Scientist: The target is transcription-repair coupling factor from Chitinophagaceae, possibly a single domain of it: MELKNSFVHHVYFWLKNPESKEDLQKLVEGLQVLSVVKEIKAFHIGKPAPTNREVIDSSYAVSWLNVFETEEDERIYQSHPLHLKFIADYSMLWQKVIVYDSLQF

The starting nanobody, numbered sequentially along its chain, is: QVQLQESGGGLVQAGGSLRLSCAASAALDRNFLMGWYRQAPGKERAAAAAANYDGVTVAADSVKGRFTISRDNAKNTVYLQMNSLKPEDTAVYYCAATSLGGRYFLYWGQGTQVTVSS

The two are predicted to dock like this:
């Protein structure tokens, strides 16, 4: 099934302490709370898959995929109190974040 | 690099008030969340309150109704008004600025001691 009329917001997190199972669990729990924002049509909270090809970057700790209906819904998400609280409570856990935002052709 | 400078800490009696200020050395645009974190003896540093550029605020449950954060974008300054202070509010308070999007940036101030005596 193709995603129609969608804005995809995909975030990859690298932890300051990548071997800490406790820090990983905290980040995933924070994302689970964040996932209730009504503007999110669909989401995925993932870990690196056990795949190994030269083009695969498996160095991240958590993948946070979001599907929004519109760019405006993603802007509402960015300023949503739950998103601000997520950043405030959990941002000291990660050392790096990379974001890929995409629109349907 | 952005530098953050706190002021306003000190010793206060329980039930009293303090106002913390944090000035940034350069303008922080709409991509930054500014806030106050605190670390009590033997505890991990935790967010007390934060505000985005447009004045949306969040606060920890333990300080809701007592602490009010405000942000003056023209002065690159964030304030924390602390009312009805309790001994458990005793901590080092740190100003912080973190990016909301793009590459991650987290700036910390040096910290200011707040001591609430009973």
């Amino acid at each position: 099934m193709e995603l129609k009329n969608s804005f995809v917001h995909h975030v990859y997190f690298w932890l300051k302490n990548p071997e800490s199972k406790e820090d990983l669990q905290k980040l995933v729990e924070g994302l689970q709370v964040l996932s209730v924002v009504k503007e999110i049509k669909a989401f995925h909270i993932g870990k690196p898959a056990p795949t190994n090809r030269e083009v695969i970057d498996s160095s991240y700790a958590v993948s946070w995929l979001n599907v929004f209906e519109t760019e405006e819904d993603e802007r509402i998400y960015q300023s949503h109190p739950l998103h601000l609280k997520f950043i405030a409570d959990y941002s000291m856990l990660w050392q790096k974040v990379i974001v890929y935002d995409s629109l349907q052709f | 690099q952005v530098q953050l400078q706190e002021s306003g800490g000190g010793l206060v009696q329980a039930g009293g008030s303090l106002r913390l200020s944090c000035a940034a050395s350069a303008a922080l645009d709409r991509n930054f969340l500014m806030g106050w974190y605190r670390q009590a003896p033997g505890k991990e540093r935790a967010a007390a309150a934060a505000a985005n550029y447009d004045g949306v605020t969040v606060a920890a449950d333990s300080v809701k109704g007592r602490f009010t954060i405000s942000r003056d974008n023209a002065k690159n300054t964030v304030y924390l008004q602390m009312n009805s202070l309790k001994p458990e509010d005793t901590a080092v308070y740190y100003c912080a600025a973190t990016s909301l999007g793009g590459r991650y940036f987290l700036y910390w101030g040096q910290g200011t001691q707040v001591t609430v005596s009973s």

All structures and binding outcomes here are computed predictions, not measurements.

Is Leu33 to Tyr, together with Tyr104 to Thr, likely to harm binding?

Colleague: No, it is likely neutral, so the parent sequence stays. In CDR1, Tyr33 keeps leucine's contacts with target Leu84 and Ile87 but loses Ala88. In CDR3, Tyr104 lies against target Ser91 and Trp94 and hydrogen-bonds to the Ser91 backbone. The smaller threonine leaves Ser91, touching and hydrogen-bonding to Trp94 instead. Binder Ala50 also gains target Leu84, and binder Leu100 gains Trp94, so gains may offset losses.

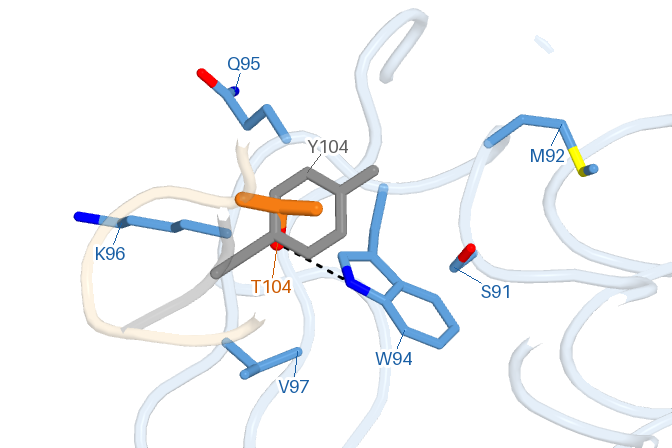
Tyr104 to Thr near target Ser91 and Trp94, with the old side chain gray, the new one orange and target residues blue. These views use one predicted model apiece and draw its polar contacts as dashes; a bond that most other predictions lack is treated as absent in the text.

Scientist: How would you rate Leu106 to Met for binding?

Colleague: Neutral, most likely, and it is not kept. This CDR3 leucine only grazes target Lys16 and Met92. Flexible methionine settles against Met92, as does binder Arg45 in the framework, but the added contact brings no predicted benefit.

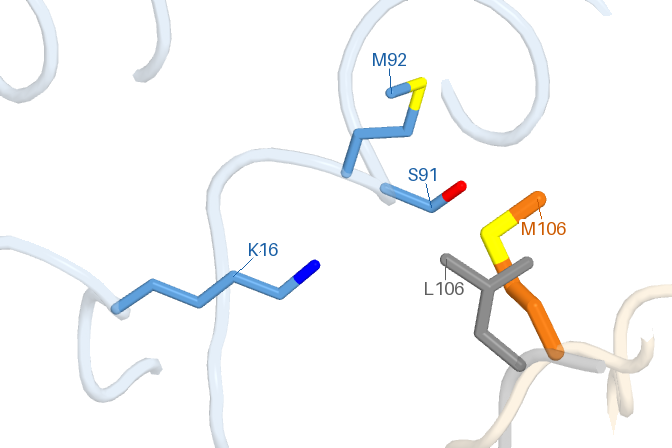
Leu106 to Met beside target Lys16, Ser91 and Met92.

Scientist: What's the binding outcome of Leu100 to Val with Leu106 to Ile?

Colleague: No meaningful shift is predicted, so neither is adopted. Shortening Leu100 in CDR3 leaves it only brushing target Ile87, which it previously rested on. Meanwhile Ile106 meets target Met92, and binder Tyr104 reaches target Val97. One hydrophobic contact seems to be traded for others.

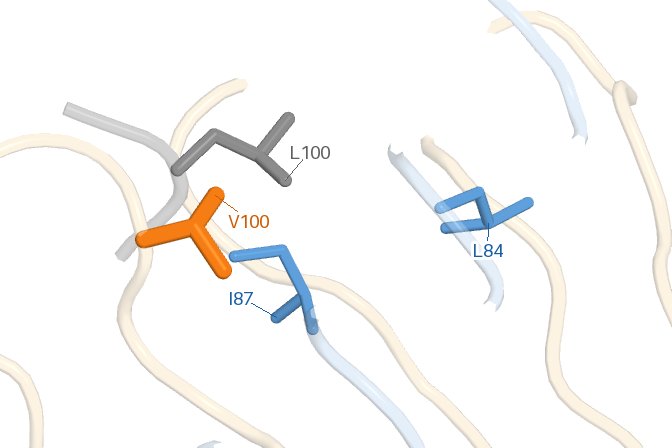
Leu100 to Val near target Leu84 and Ile87.

Scientist: What happens to affinity when Leu33 to Val and Tyr104 to Phe are introduced?

Colleague: Predicted affinity rises, and this variant becomes the parent sequence. Val33 holds target Leu84 and Ile87 while releasing Ala88. Phe104 still covers target Ser91 and Trp94 but has no hydroxyl, and the hydrogen bond to Ser91 disappears. Binder Ala50 moves against Leu84 as binder Asn52 eases away. Nonpolar side chains may suit these greasy surfaces, though neither mutation can take the credit alone.

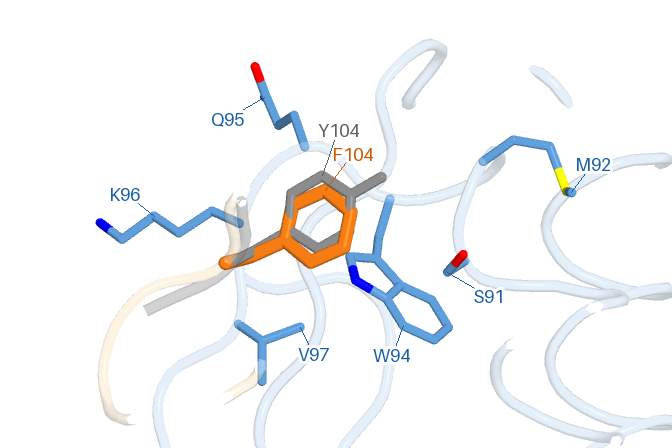
Tyr104 to Phe beside target Ser91, Trp94 and Val97.

Scientist: Are Ala50 to Ile, Val56 to Thr and Thr57 to Ile likely to be harmful together?

Colleague: Yes, likely very harmful, and all three CDR2 mutations are dropped. Ile50 adds target Ala88 to alanine's contact with Leu84. Thr56 keeps Leu84 but loses target Pro81, and position 57 goes from grazing Leu84 to no lasting contact. Binder Asn52 and Leu100 gain Leu84 and Trp94 respectively, so lost contact hardly explains the drop. Branched isoleucine may crowd the target helix at position 50.

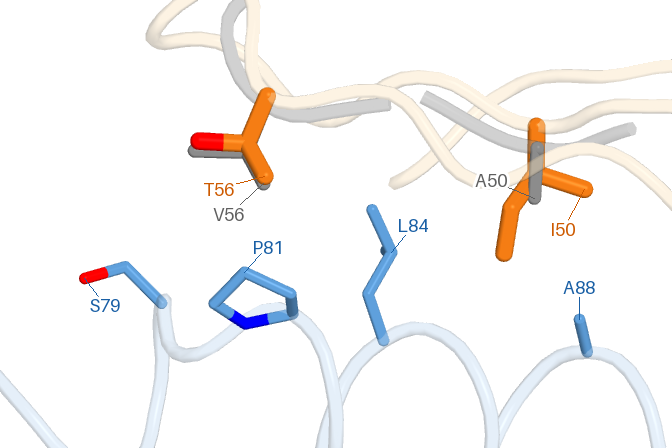
Val56 to Thr and Ala50 to Ile near target Pro81, Leu84 and Ala88.

Scientist: Rate the combination of Val56 to Thr, Ser99 to Asn and Phe104 to Tyr.

Colleague: Most likely neutral for binding, leaving the parent sequence unchanged. The more polar Thr56 now keeps target Pro81 and loses Leu84, which binder Asn52 picks up. Position 99 in CDR3 has no stable target contact with either residue. Tyr104 stays on target Trp94 and exchanges Ser91 for Val97. Since Thr56 is tolerated here, it probably does not explain the previous drop by itself.

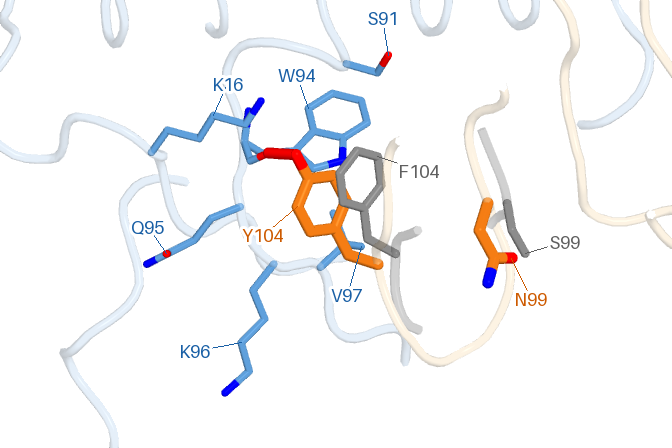
Phe104 to Tyr and Ser99 to Asn, shown with target Ser91, Trp94 and Val97.

Scientist: What's the outcome for binding of Val33 to Trp, Val56 to Met and Val58 to Trp?

Colleague: A large predicted reduction, so the valines stay. All three touch target Leu84, with Val33 also on Ile87, Val56 on Pro81, and Val58 on Pro81 and Lys85. The variant cannot be placed reliably on the target, so its contacts are unknown. Three larger side chains may simply not fit against this helix.

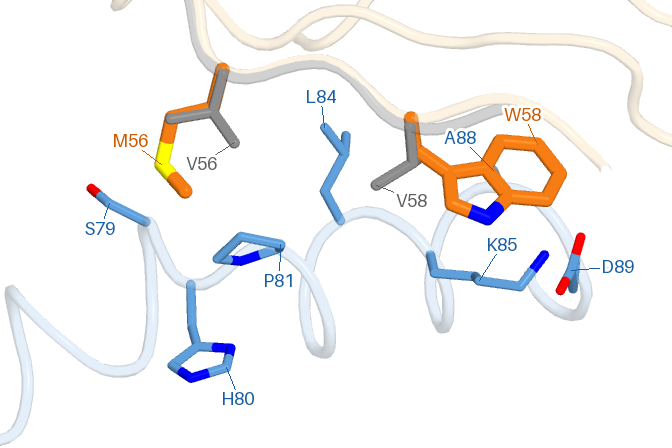
Val58 to Trp and Val56 to Met, laid onto the parent sequence's pose near target Pro81, Leu84 and Lys85.

Scientist: How does affinity respond to Ala50 to Arg with Ala51 to Gly?

Colleague: Predicted affinity falls sharply, and both are discarded. Ala50 sits against target Leu84, which Ala51 just skims, and the variant has no dependable binding arrangement. Arginine puts a long, charged side chain where a methyl group meets a hydrophobic surface, and glycine may loosen CDR2. Either could contribute.

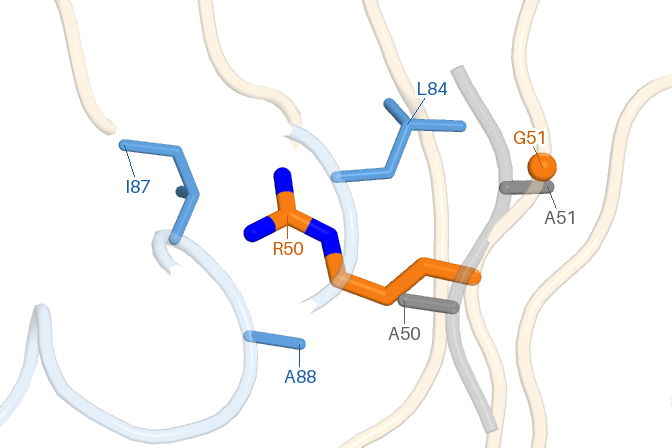
Ala50 to Arg and Ala51 to Gly near target Leu84, Ile87 and Ala88.

Scientist: Is Ala50 to Trp plus Asn52 to Val likely to hurt binding?

Colleague: Yes, probably severely, so the parent sequence stands. Beforehand, Ala50 touches target Leu84, and Asn52 lightly meets Leu84 and Ser79. Afterwards, the model finds no convincing way to seat the binder. Isoleucine, arginine and tryptophan at position 50 all accompany large predicted losses. That suggests little room there, although each comes with other mutations.

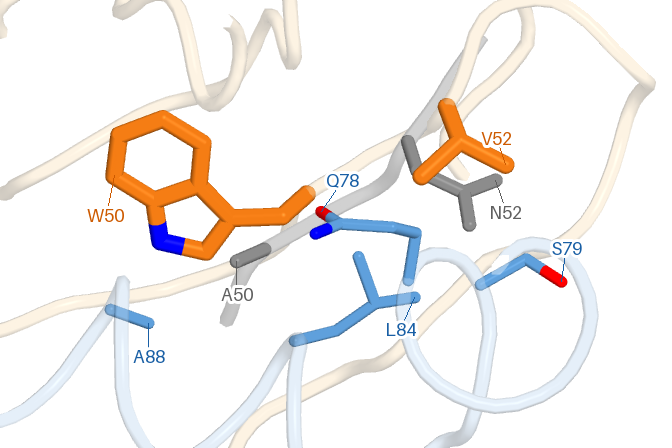
Ala50 to Trp and Asn52 to Val near target Ser79, Leu84 and Ala88.

Scientist: How do you rate Phe32 to Trp?

Colleague: Beneficial to binding, most likely, and it joins the parent sequence. Neither ring at this CDR1 position makes sustained contact with the target, so the contacts do not explain the gain. The larger ring might support the binder's own loops, but that is conjecture.

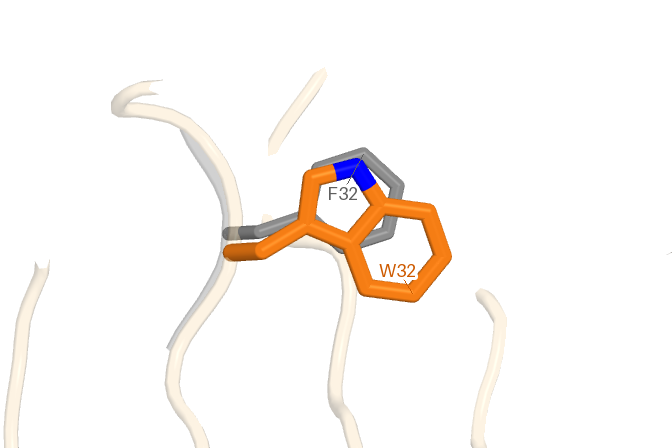
Phe32 to Trp, with no target residue close enough to be drawn.

Scientist: What does Thr98 to Ile do to binding?

Colleague: No real shift is expected, and threonine stays. Both residues at this CDR3 position lean on target Ile87. Isoleucine replaces a hydroxyl with hydrocarbon, a reasonable match for that neighbor, but reaches no new partner.

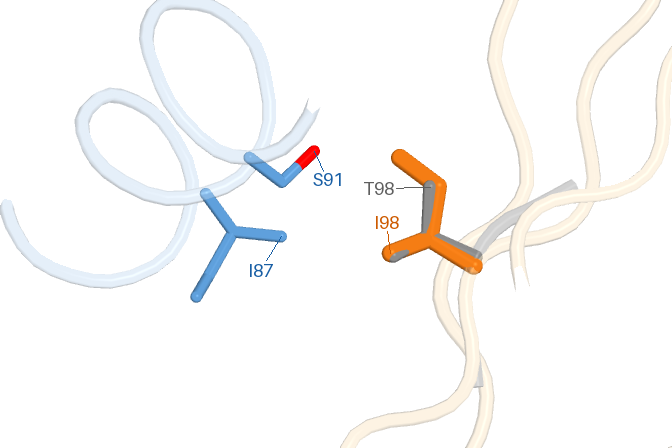
Thr98 to Ile beside target Ile87 and Ser91.

Scientist: What happens to affinity with Arg30 to Glu, Val56 to Thr and Thr98 to Ile?

Colleague: Predicted affinity holds steady, and none is carried forward. Position 30 in CDR1 stays clear of the target with either charge. Thr56 again retains target Pro81 while giving up Leu84 to binder Asn52, and Ile98 remains on target Ile87. Asn52 may be making up for what threonine loses.

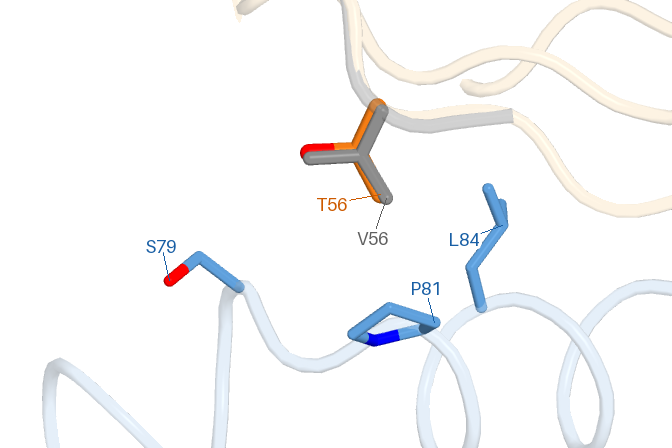
Val56 to Thr near target Ser79, Pro81 and Leu84.

Scientist: Are Asn52 to Ser, Leu100 to Phe and Phe104 to Tyr likely to be detrimental?

Colleague: Yes, a large loss of binding is predicted, and the variant is set aside. Ser52 still grazes target Leu84 but no longer Ser79. Phe100 touches only target Ile87, as leucine does. Tyr104 keeps target Ser91 and Trp94 and restores the hydrogen bond to the Ser91 backbone. These modest differences do not account for so steep a fall.

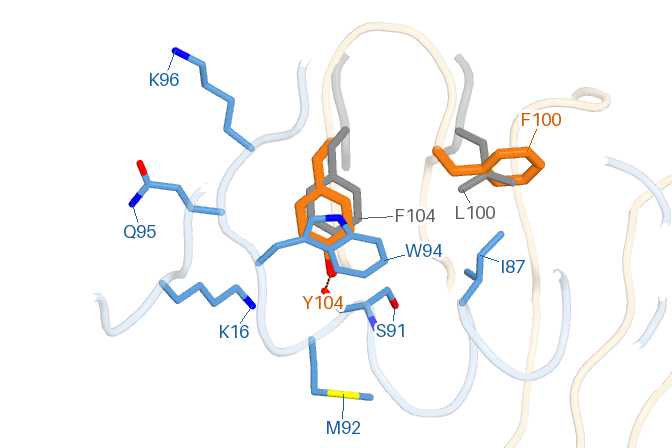
Phe104 to Tyr and Leu100 to Phe near target Ile87, Ser91 and Trp94.

Scientist: Rate Thr98 to Ile, Ser99 to Leu and Leu100 to Phe as a set.

Colleague: Most likely beneficial to binding, and all three enter the parent sequence. Ile98 stays on target Ile87, and Leu99, like serine, has no persistent target contact. Where Leu100 meets only Ile87, Phe100 now spans target His83, Ile87, Trp94 and Val97. Binder Phe104 also gains Val97, and binder Arg45 gains target Met92.

Scientist: Does the phenylalanine explain that?

Colleague: Perhaps in part, since a broad ring suits this aromatic and aliphatic patch. But Phe100 reaches only Ile87 in the previous variant, so its fit seems to depend on the surrounding residues. Ile98 alone is predicted to be neutral, and Leu99 is never tried alone.

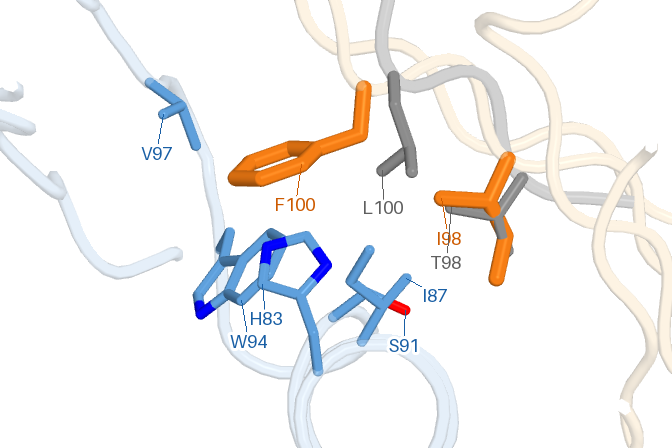
Leu100 to Phe and Thr98 to Ile beside target His83, Ile87, Trp94 and Val97.

Scientist: What's the binding outcome of Leu106 to Thr?

Colleague: A predicted reduction, so leucine stays. In the current parent sequence, Leu106 rests on target Met92. The shorter, polar threonine loses that contact, and binder Phe100 comes away from target Trp94 and Val97. With methionine and isoleucine tolerated earlier, a sizeable hydrophobic residue here may both cover Met92 and help position CDR3.

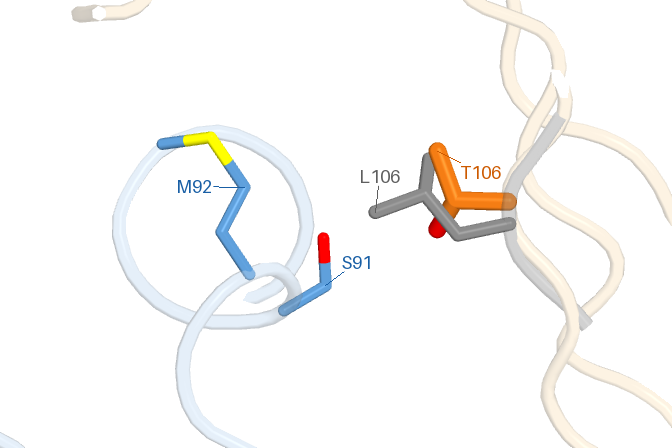
Leu106 to Thr near target Ser91 and Met92.

Scientist: What happens to affinity with Phe104 to Tyr on its own?

Colleague: Predicted affinity falls, and phenylalanine is retained. Tyrosine keeps the contacts with target Ser91, Trp94 and Val97 and even adds a hydrogen bond to the Ser91 backbone. That bond may not repay the cost of removing water from the hydroxyl. The penalty could depend on context, since one earlier variant restoring Tyr104 comes out neutral.

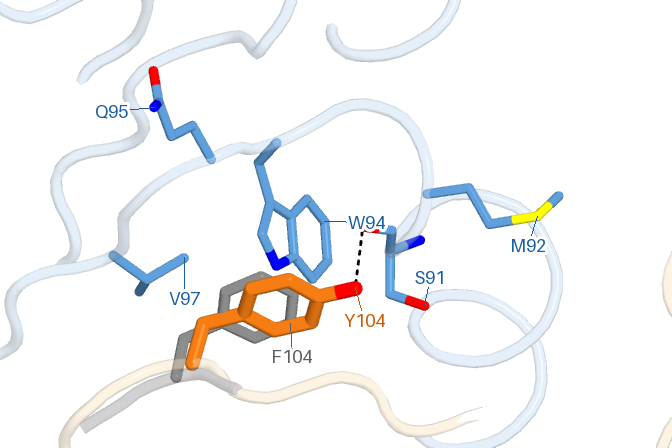
Phe104 to Tyr beside target Ser91, Trp94 and Val97.

Scientist: Is Asp54 to Ser with Phe104 to Leu likely to be harmful?

Colleague: Yes, binding likely weakens, and neither is kept. Ser54 in CDR2 loses aspartate's faint contact with target Ser79. Leu104 holds target Ser91 and Trp94 but falls short of Val97, and binder Arg45 leaves target Met92. Leucine may cover less of the patch than a ring does, though the two mutations cannot be separated.

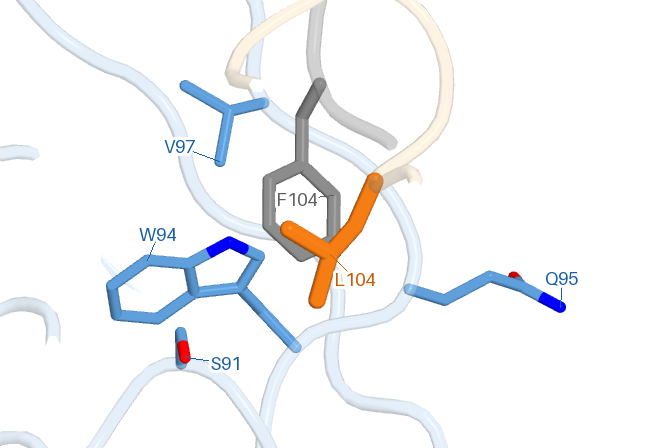
Phe104 to Leu near target Ser91, Trp94 and Val97.

Scientist: Which design is best overall?

Colleague: The one carrying Phe32 to Trp, Leu33 to Val, Thr98 to Ile, Ser99 to Leu, Leu100 to Phe and Tyr104 to Phe. It is predicted to bind far better than the starting nanobody, with a confidently modelled interface. Its sequence is: QVQLQESGGGLVQAGGSLRLSCAASAALDRNWVMGWYRQAPGKERAAAAAANYDGVTVAADSVKGRFTISRDNAKNTVYLQMNSLKPEDTAVYYCAAILFGGRFFLYWGQGTQVTVSS

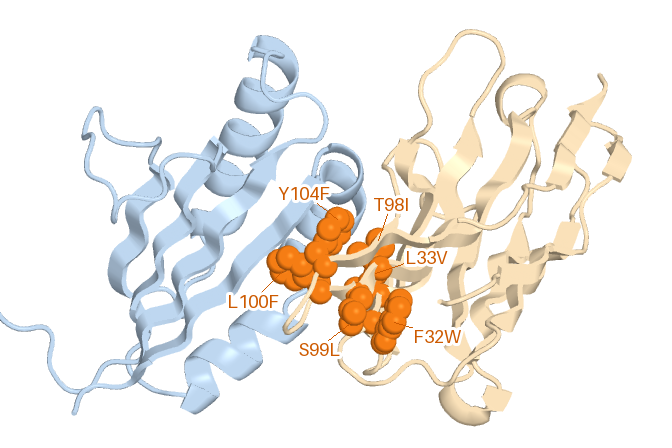
The final complex, with the target pale blue, the binder pale orange and side chains that differ from the start as orange spheres.

Scientist: So what does this target want from a binder?

Colleague: The predictions favor mostly hydrophobic contact, sized to each site. Around target Pro81, Leu84, Lys85 and Ile87, the binder uses compact side chains: Val33, Ala50, Val56 and Val58. Target Ala88 meets framework Ala47 and Tyr37, which hydrogen-bonds to its backbone. Target Met92 is covered by binder Tyr37, Arg45, Leu106 and Trp108, with a sizeable nonpolar residue preferred at 106.

Toward target Trp94 and Val97, the predictions favor nonpolar rings: binder Phe104, and Phe100 when accompanied by Ile98 and Leu99. They also favor binder Trp32, away from the interface. They argue against enlarging position 50, adding bulk at 33, 56 and 58 together, putting threonine at 106, or restoring the hydroxyl at 104 for the sake of a hydrogen bond.